# Mutations in a nanobody designed against ribosomal protein L17

The starting design was a nanobody (VHH) modelled against 50S ribosomal protein L17 from Candidatus Berkelbacteria. All structures and binding outcomes here were computed, and none was tested experimentally. Residues are numbered sequentially along each chain, not by an antibody scheme.

Target sequence: MYRVVRALSDFQQTELRSQLTSLVLYEAVTTTSAKARNLVPFSNRFFNTIRNKDLGAKKVAHSTLLDKKAIAKVFEEILPRYKDSETTFVRSLKVANRKGDNAPQTMVALIAPLKVESPKAVEAKEAAKPKAAKPSKKTS

Starting nanobody: QVQLVESGGGLVQAEGSLRLSCLVSGDTDHPPSMGWYRQAPGKQREFVARIYAFGNEAYADSVRGRFTISKDNSKKTLYLQMGSLQPEDTAVYYCRLNTEGYYWGQGTQVTVSS

Predicted starting complex, target first:
Amino acid sequence: MYRVVRALSDFQQTELRSQLTSLVLYEAVTTTSAKARNLVPFSNRFFNTIRNKDLGAKKVAHSTLLDKKAIAKVFEEILPRYKDSETTFVRSLKVANRKGDNAPQTMVALIAPLKVESPKAVEAKEAAKPKAAKPSKKTS
Amino acid sequence: QVQLVESGGGLVQAEGSLRLSCLVSGDTDHPPSMGWYRQAPGKQREFVARIYAFGNEAYADSVRGRFTISKDNSKKTLYLQMGSLQPEDTAVYYCRLNTEGYYWGQGTQVTVSS
């Protein structure tokens, strides 16, 4: 599964690293559906490998990403968004075929972290909501 | 070229509401994540809210429950609905678009009076 990427040709591995670098920098990338099939598992494995932010994680990031700004962004901005329990970082979605050549396209993008556990967020909003039980302010 | 034009800022009373808009113009097919940031005088720019490419939302803890981010992809417009505003929300609010490079708007001032 995730090791299949290592068996790919040098060109295919370099292409995956370039796409992952773009995904980190821009948080979404649109590519052919065939390329997206490899990119999703590659990206999720990468983010899980480096999430501990230790020296080994930094070495993996430097050997995988092709841009120093991507390396900085992944550790400083992207990884802090996710709790330790969250192990899926990217998803794909087919999008409209490219005009011109009608090639099938797939967007690969970061997914939102879990925002809140519902009960706490609902209670906080409700505590701020009611001002008065009965009277409404109409004249102002 | 991509341009971001914020609007909707202004002066509002405490507990009031404002809606900020950010129009995205230029050559972009599928805008990635977009977000709002703010910078109060003497403070560093801070994250406020983000909407991801698939539509899920994230908020800073200080605004959760009071602010709502949304977007209209057909109009290429990002919104921030701000409610229950407090003087601490006073800042210049910036729209950010992640694409081939970070794009920032010029900012819109929000001032909340007590």

The binder's CDR2 lay across the target's strands and an adjoining loop, with Phe54 on the strands and Tyr52 along target residues 110–113. Binder Arg50 and Arg96 formed salt bridges with the target's helical Glu77, while Ser33 and Asn98 hydrogen-bonded to its loop residue Glu27. Each variant was built on, and compared with, the running best, initially this design.

## Asn56→Val

Binder Asn56, in CDR2, rested against the target's Ala112. With valine there, predicted affinity fell. The complex could not be modelled with confidence, leaving the cause unclear, although this loop may favor a polar partner.

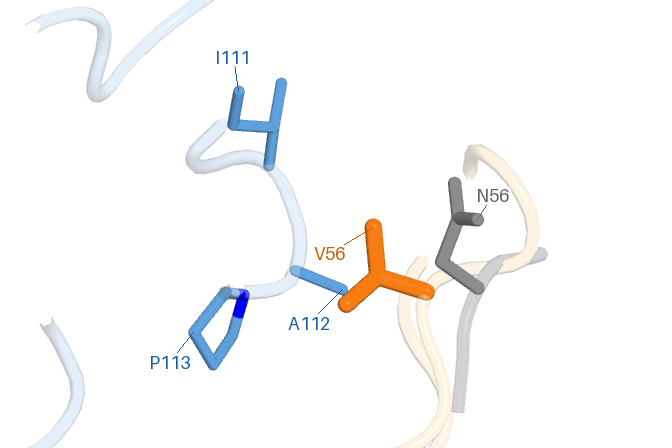
Asn56→Val overlaid on the earlier pose near Ile111, Ala112 and Pro113, with the old side chain gray, the new one orange and target residues blue. In every panel, a dashed line is a polar contact in that particular model; the discussion ignores those that don't recur across predictions.

## Tyr52→Arg + Arg96→Ser + Gly101→His

Binder Tyr52 hydrogen-bonded to the target's Arg81; in CDR3, Arg96 paired with target Glu77 and Gly101 grazed target Tyr26. Put simply, the mutations were predicted to loosen binding. No reliable pose emerged. Placing arginine beside Arg81 and removing a salt-bridge partner were both plausible costs.

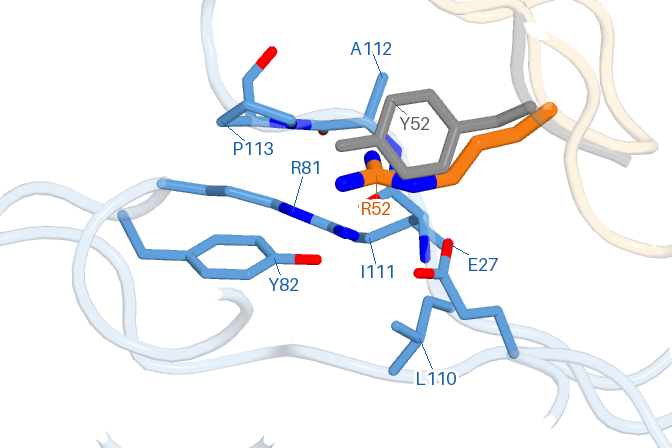
Tyr52→Arg overlaid on the earlier pose near target Arg81 and residues 110–113.

## Ala58→Glu

Binder Ala58, in CDR2, had no lasting contact with the target. Carrying glutamate, the nanobody was predicted to bind more readily, and it became the running best. Glu58 reached the target's Pro113 and the pose shifted, although binder Arg50 lost its salt bridge. The longer side chain may have helped by extending the interface along the loop.

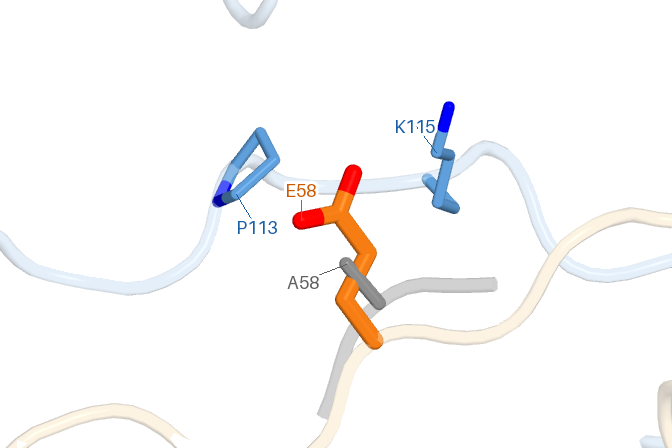
Ala58→Glu with target Pro113 and Lys115.

## Pro32→Ala + Ala53→Met

Binder Pro32, in CDR1, lay against the target's Tyr26 and Ala28, and Ala53, in CDR2, against its Met107. With both replaced, predicted affinity dropped sharply. The binder's placement became uncertain. Losing proline may have loosened CDR1, or methionine may have crowded the strands.

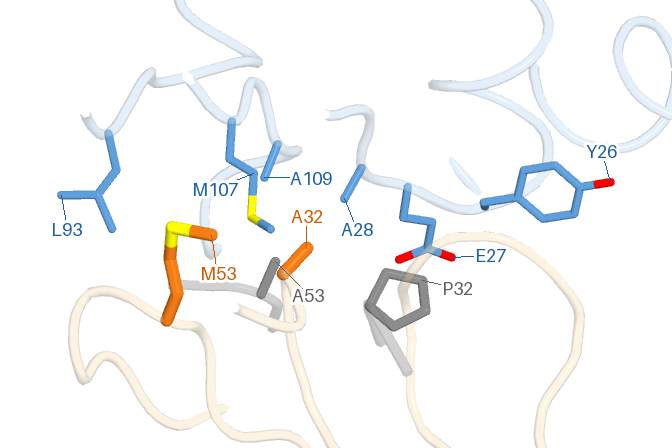
Pro32→Ala + Ala53→Met with target Tyr26, Ala28 and Met107.

## Ser33→Thr + Phe54→Leu

Binder Ser33, in CDR1, hydrogen-bonded to the target's Glu27, while Phe54 covered its Arg91, Ser92, Leu93, Met107, Ala109 and Ile111. The pair tightened modelled binding and was carried forward. Thr33 kept the hydrogen bond, and Leu54 gave up Ser92 and Ile111. The pose shifted, bringing binder Tyr102 against target Glu77. Leucine may have fitted the largely nonpolar patch better, but neither mutation was tested alone.

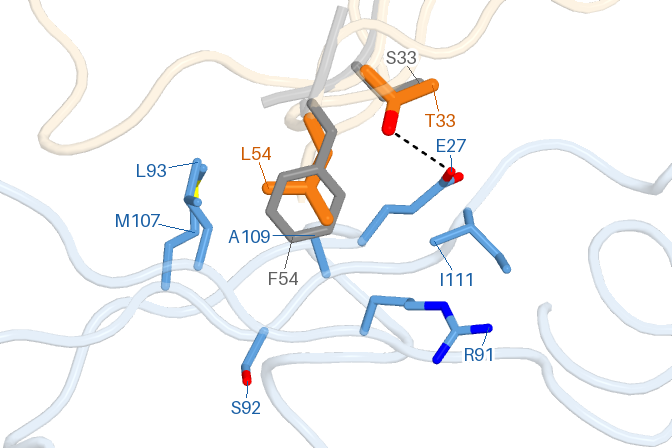
Ser33→Thr + Phe54→Leu with target Glu27, Arg91, Leu93, Met107 and Ala109.

## Pro31→Ala + Asn56→Asp + Glu100→Arg

Binder Pro31, in CDR1, brushed the target's Ala28 and Met107, and Asn56 touched its Ala112. Glu100, in CDR3, hydrogen-bonded to target Tyr26 but sat near the like-charged Asp67. This variant was expected to bind more readily and became the running best.

Ala31 made no persistent contact, while Asp56 added a hydrogen bond to the Ala112 backbone. Arg100 lay against Tyr26 and formed a salt bridge with Asp67, despite approaching target Lys69. Both new polar interactions plausibly helped, though their contributions could not be separated.

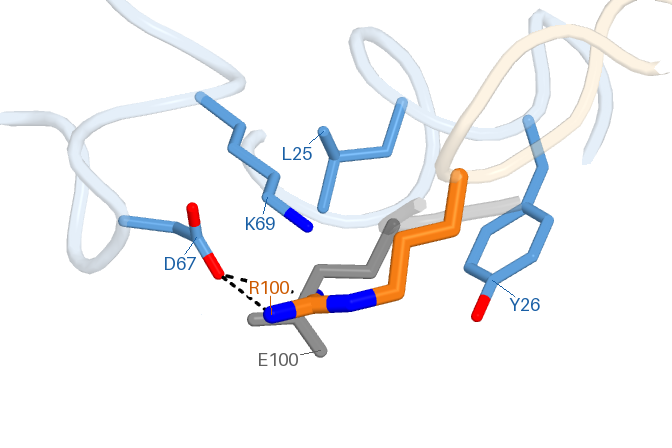
Glu100→Arg with target Tyr26, Asp67 and Lys69.

## Glu58→Ser + Asn98→Ser

Binder Glu58 touched the target's Pro113, and Asn98, in CDR3, hydrogen-bonded to its Glu27. With two serines, computed affinity declined. Ser58 still reached Pro113, but Ser98 met target Tyr26 instead of Glu27, making the missing hydrogen bond a likely cost.

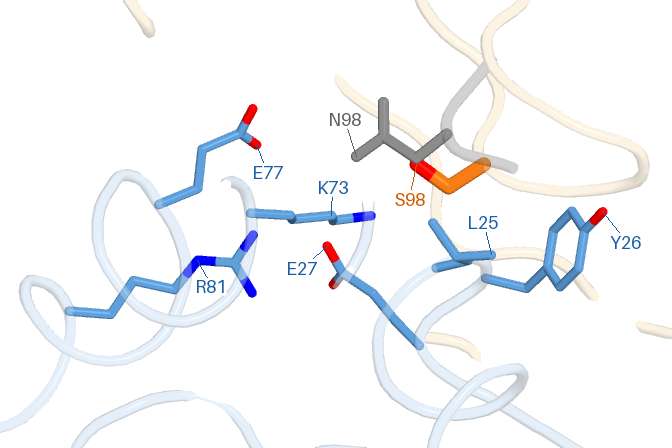
Asn98→Ser with target Tyr26 and Glu27.

## Thr33→Asn + Asn98→Lys + Arg100→Ile

Binder Thr33 and Asn98 both engaged the target's Glu27, and Arg100 paired with its Asp67. Together the mutations made the modelled nanobody stick far less tightly. Asn33 retained a hydrogen bond, but Ile100 kept only target Tyr26. Lys98 turned to target Glu77, the pose shifted, and binder Arg50 lost its contacts with Glu77 and Arg81. The new salt bridge apparently could not offset these losses.

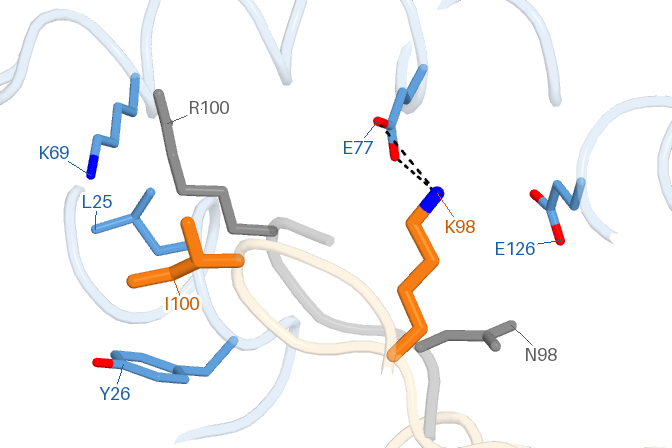
Asn98→Lys + Arg100→Ile near target Tyr26, Lys69 and Glu77, with the old binder overlaid on the new pose.

## His30→Thr + Arg96→His + Asn98→Tyr

Binder His30, in CDR1, skimmed the target's Thr30 and Met107, while Arg96 and Asn98 held its Glu77 and Glu27, respectively. The resulting nanobody was predicted to bind much less readily. Binder Thr30 stayed marginal, His96 lost contact, and Tyr98 touched Glu27 without a hydrogen bond. Releasing both glutamates probably outweighed a new hydrogen bond from binder Arg100 to target Tyr26.

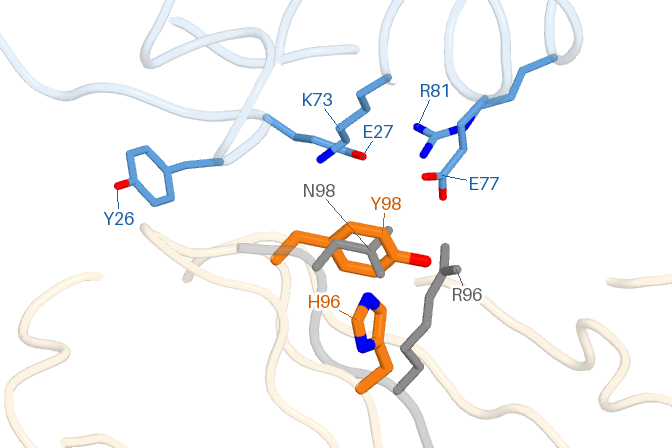
Arg96→His + Asn98→Tyr with target Glu27, Glu77 and Arg81.

## Tyr52→Asp + Gly55→Ala

Binder Tyr52 spanned the target's Arg81 and residues 110–113, whereas Gly55, also in CDR2, made no regular contact. With these mutations, predicted affinity fell steeply. No dependable pose was found. Aspartate could hardly replace the ring's surface, and alanine may have strained the CDR2 backbone.

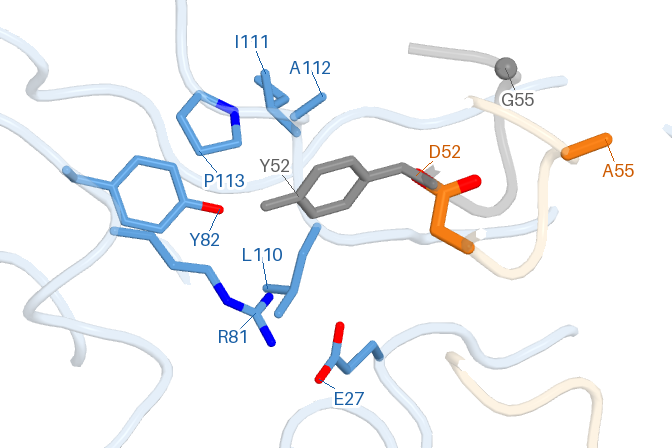
Tyr52→Asp + Gly55→Ala near target Arg81 and residues 110–113.

## Tyr102→Thr

Binder Tyr102, in CDR3, lay against the target's helical Lys73 and Glu77. Threonine weakened predicted binding. It made no sustained contact, and the salt bridge from binder Arg50 to Glu77 also disappeared. The ring probably both covered the helix and steadied neighboring interactions.

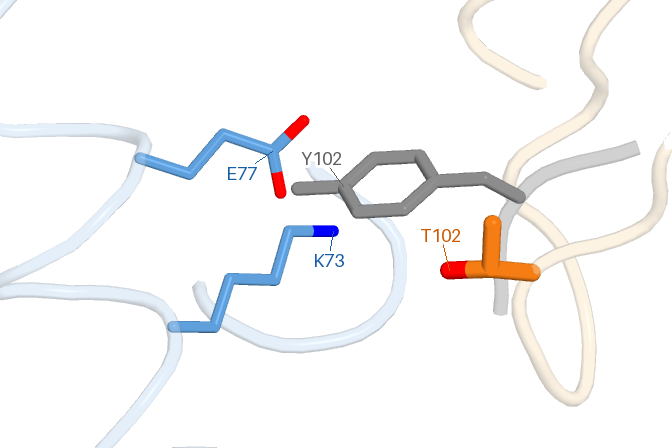
Tyr102→Thr with target Lys73 and Glu77.

## His30→Asp + Glu58→Tyr + Thr99→Tyr

Binder His30 lay at the interface's edge, and Glu58 met the target's Pro113. Thr99, in CDR3, touched target Tyr26 and made a backbone hydrogen bond with Lys73. So altered, the nanobody was expected to bind less readily. Asp30 made no stable contact, and the tyrosines kept Pro113 and Tyr26. The bond to Lys73 vanished, as did binder Tyr52's bond to target Arg81, suggesting that the added bulk disturbed the fit.

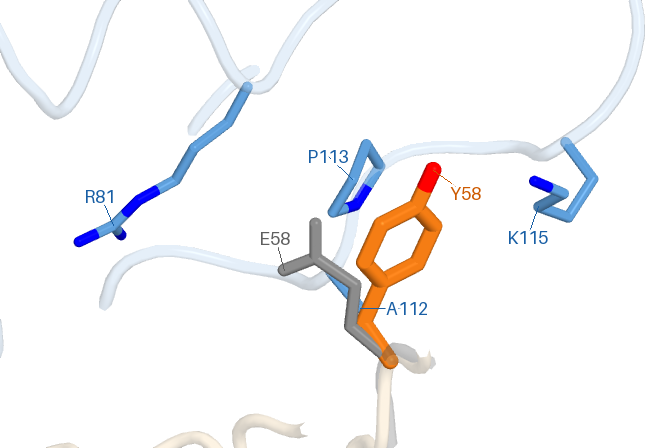
Glu58→Tyr with target Arg81, Pro113 and Lys115.

## His30→Arg + Tyr52→Trp

Binder His30 only grazed the target, while Tyr52 hydrogen-bonded to its Arg81 and lined residues 110–113. With both exchanged, modelled affinity fell markedly. Arg30 found no partner, and Trp52 lost Leu110 and the hydrogen bond while still touching Arg81. The pose shifted and binder Asp56 lost its bond to the target backbone, so the larger ring may have fitted poorly.

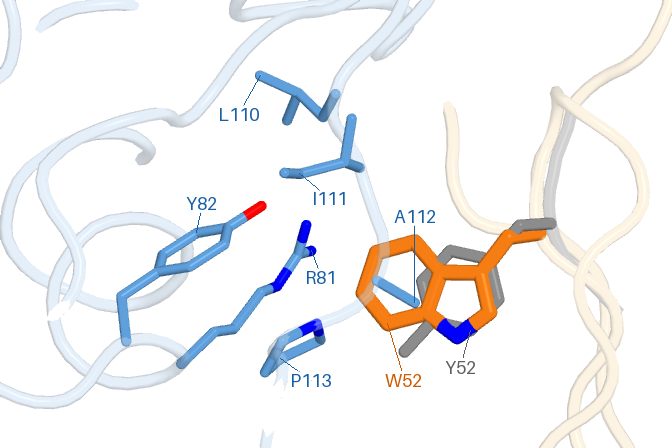
Tyr52→Trp near target Arg81 and residues 110–113, with the old binder overlaid on the new pose.

## Tyr52→His + Leu54→Gly + Asp56→Ser

Binder Tyr52, Leu54 and Asp56 held CDR2 against the target's strands and the loop around Ala112. Replacing all three greatly loosened predicted binding. The model could not settle on a pose, probably because so much contact surface was removed at once.

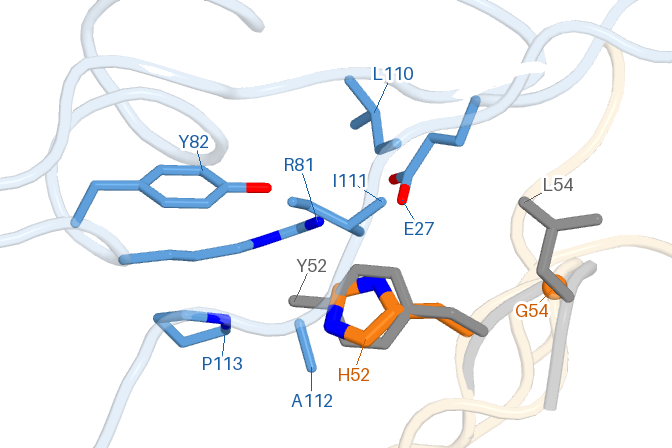
Tyr52→His + Leu54→Gly overlaid on the earlier pose near target Arg81 and residues 110–113.

## Asn98→Leu

Binder Asn98 hydrogen-bonded to the target's Glu27. Given leucine, the nanobody was predicted to bind less readily. Leu98 only brushed its surroundings, and binder Arg50 lost its salt bridge with target Glu77. Because leucine resembles asparagine in size, this suggested that the amide itself mattered in this charged region.

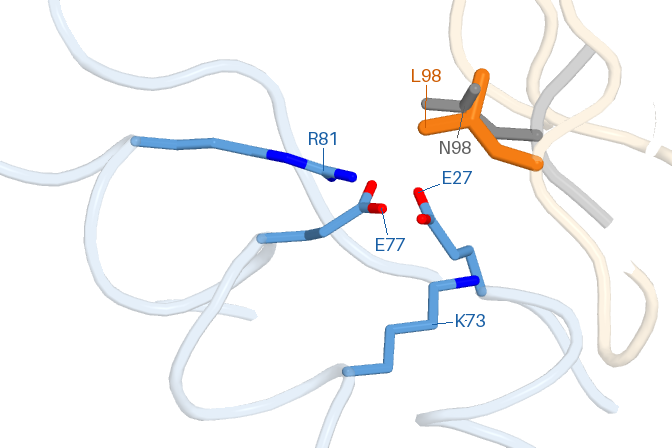
Asn98→Leu with target Glu27, Lys73, Glu77 and Arg81.

## Tyr52→Ser

Binder Tyr52 linked the target's Arg81 to residues 110–113. With serine as the sole change, computed affinity dropped sharply. Ser52 kept only a faint contact with Leu110, and binder Asp56 lost hold of Ala112. A hydroxyl without the ring's reach and surface seemed insufficient to seat CDR2.

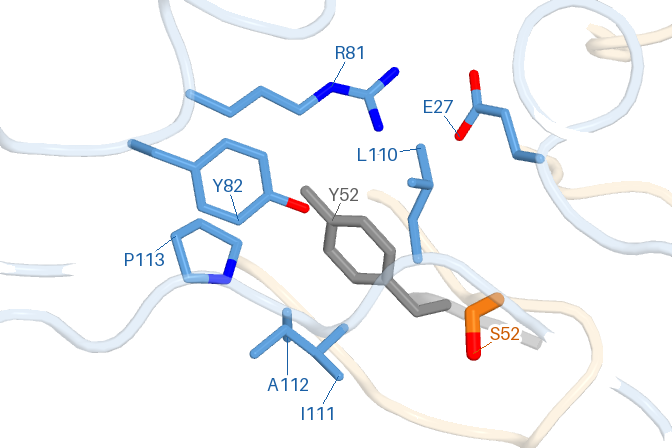
Tyr52→Ser with target Arg81 and residues 110–113.

## Arg96→Phe + Thr99→Phe

Binder Arg96 paired with the target's Glu77, and Thr99 contacted its Tyr26 and Lys73. Two phenylalanines made the modelled nanobody stick less tightly. Phe96 lost contact and Phe99 kept only Tyr26. Binder Asn98 gained a hydrogen bond to Lys73, but Arg50 also let go of Glu77. Losing both salt bridges was the likeliest cost.

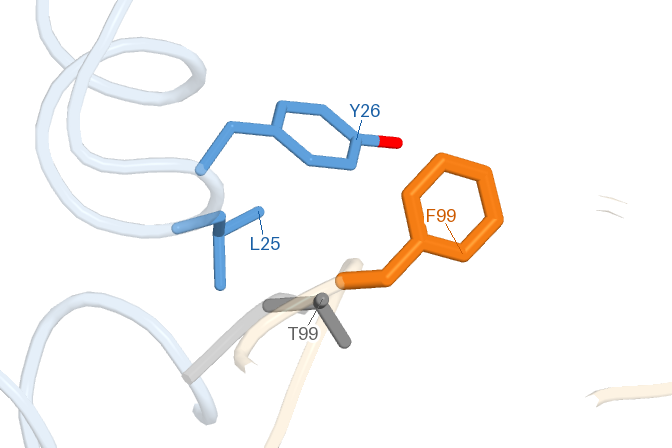
Thr99→Phe with target Leu25 and Tyr26.

## Thr33→Asn

Binder Thr33 touched and hydrogen-bonded to the target's Glu27. Bearing asparagine, the nanobody was expected to bind less readily. Asn33 preserved both interactions, while binder Asn98 sat less closely against Glu27; the contacts explained little else. Alone, this mutation did not reproduce the large predicted loss of the earlier triple variant containing it.

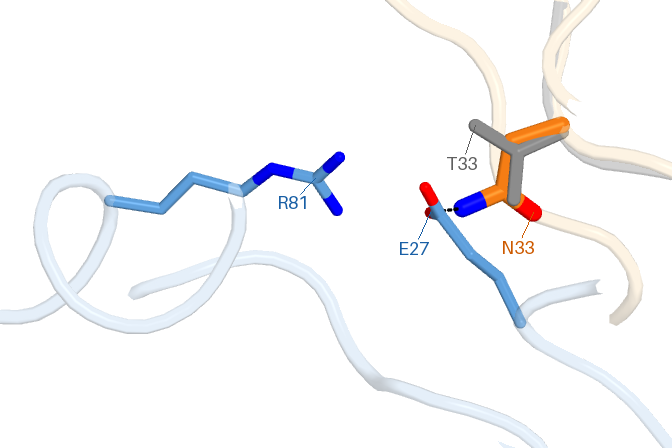
Thr33→Asn with target Glu27 and Arg81.

## The final design

The best design carried Pro31→Ala + Ser33→Thr + Phe54→Leu + Asn56→Asp + Ala58→Glu + Glu100→Arg. Its predicted binding was far better than that of the starting design. Its interface was modelled with confidence and again included the salt bridge from binder Arg50 to target Glu77.

Final nanobody: QVQLVESGGGLVQAEGSLRLSCLVSGDTDHAPTMGWYRQAPGKQREFVARIYALGDEEYADSVRGRFTISKDNSKKTLYLQMGSLQPEDTAVYYCRLNTRGYYWGQGTQVTVSS

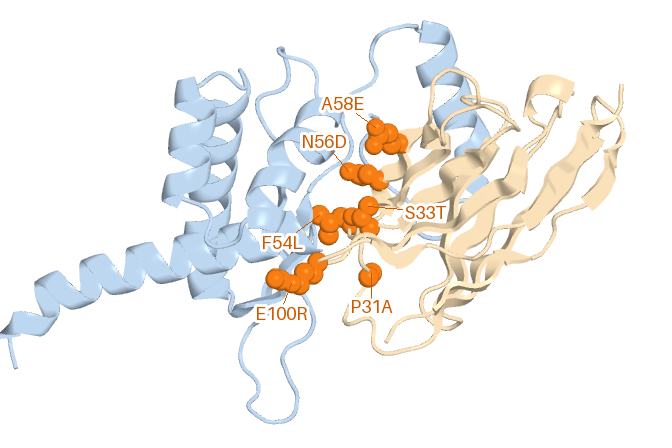
The final complex, with the target pale blue, the binder pale orange and side chains that differ from the start as orange spheres.

## What this target wants from a binder

The predictions favored a CDR2 built around Tyr52, with its ring along target residues 110–113 and its hydrogen bond to Arg81. Every variant replacing it fared worse, although only serine was tested alone. Around it, the favored design placed leucine at 54 on the nonpolar strand patch, aspartate at 56 by the Ala112 backbone, and glutamate at 58 against Pro113.

The target's acidic residues were best met by polar or basic binder side chains: Thr33 and Asn98 for Glu27, Arg50 and Arg96 for Glu77, and Arg100 for Asp67. The predictions also favored keeping Tyr102 against the helix and, less certainly, a compact Thr99 beside target Tyr26. They argued against shrinking the binder's tyrosines at 52 and 102, trading polar contacts for hydrophobic bulk, or changing Pro32 and Ala53 together. The evidence for Leu54, Asp56 and Arg100 came only from combined mutations.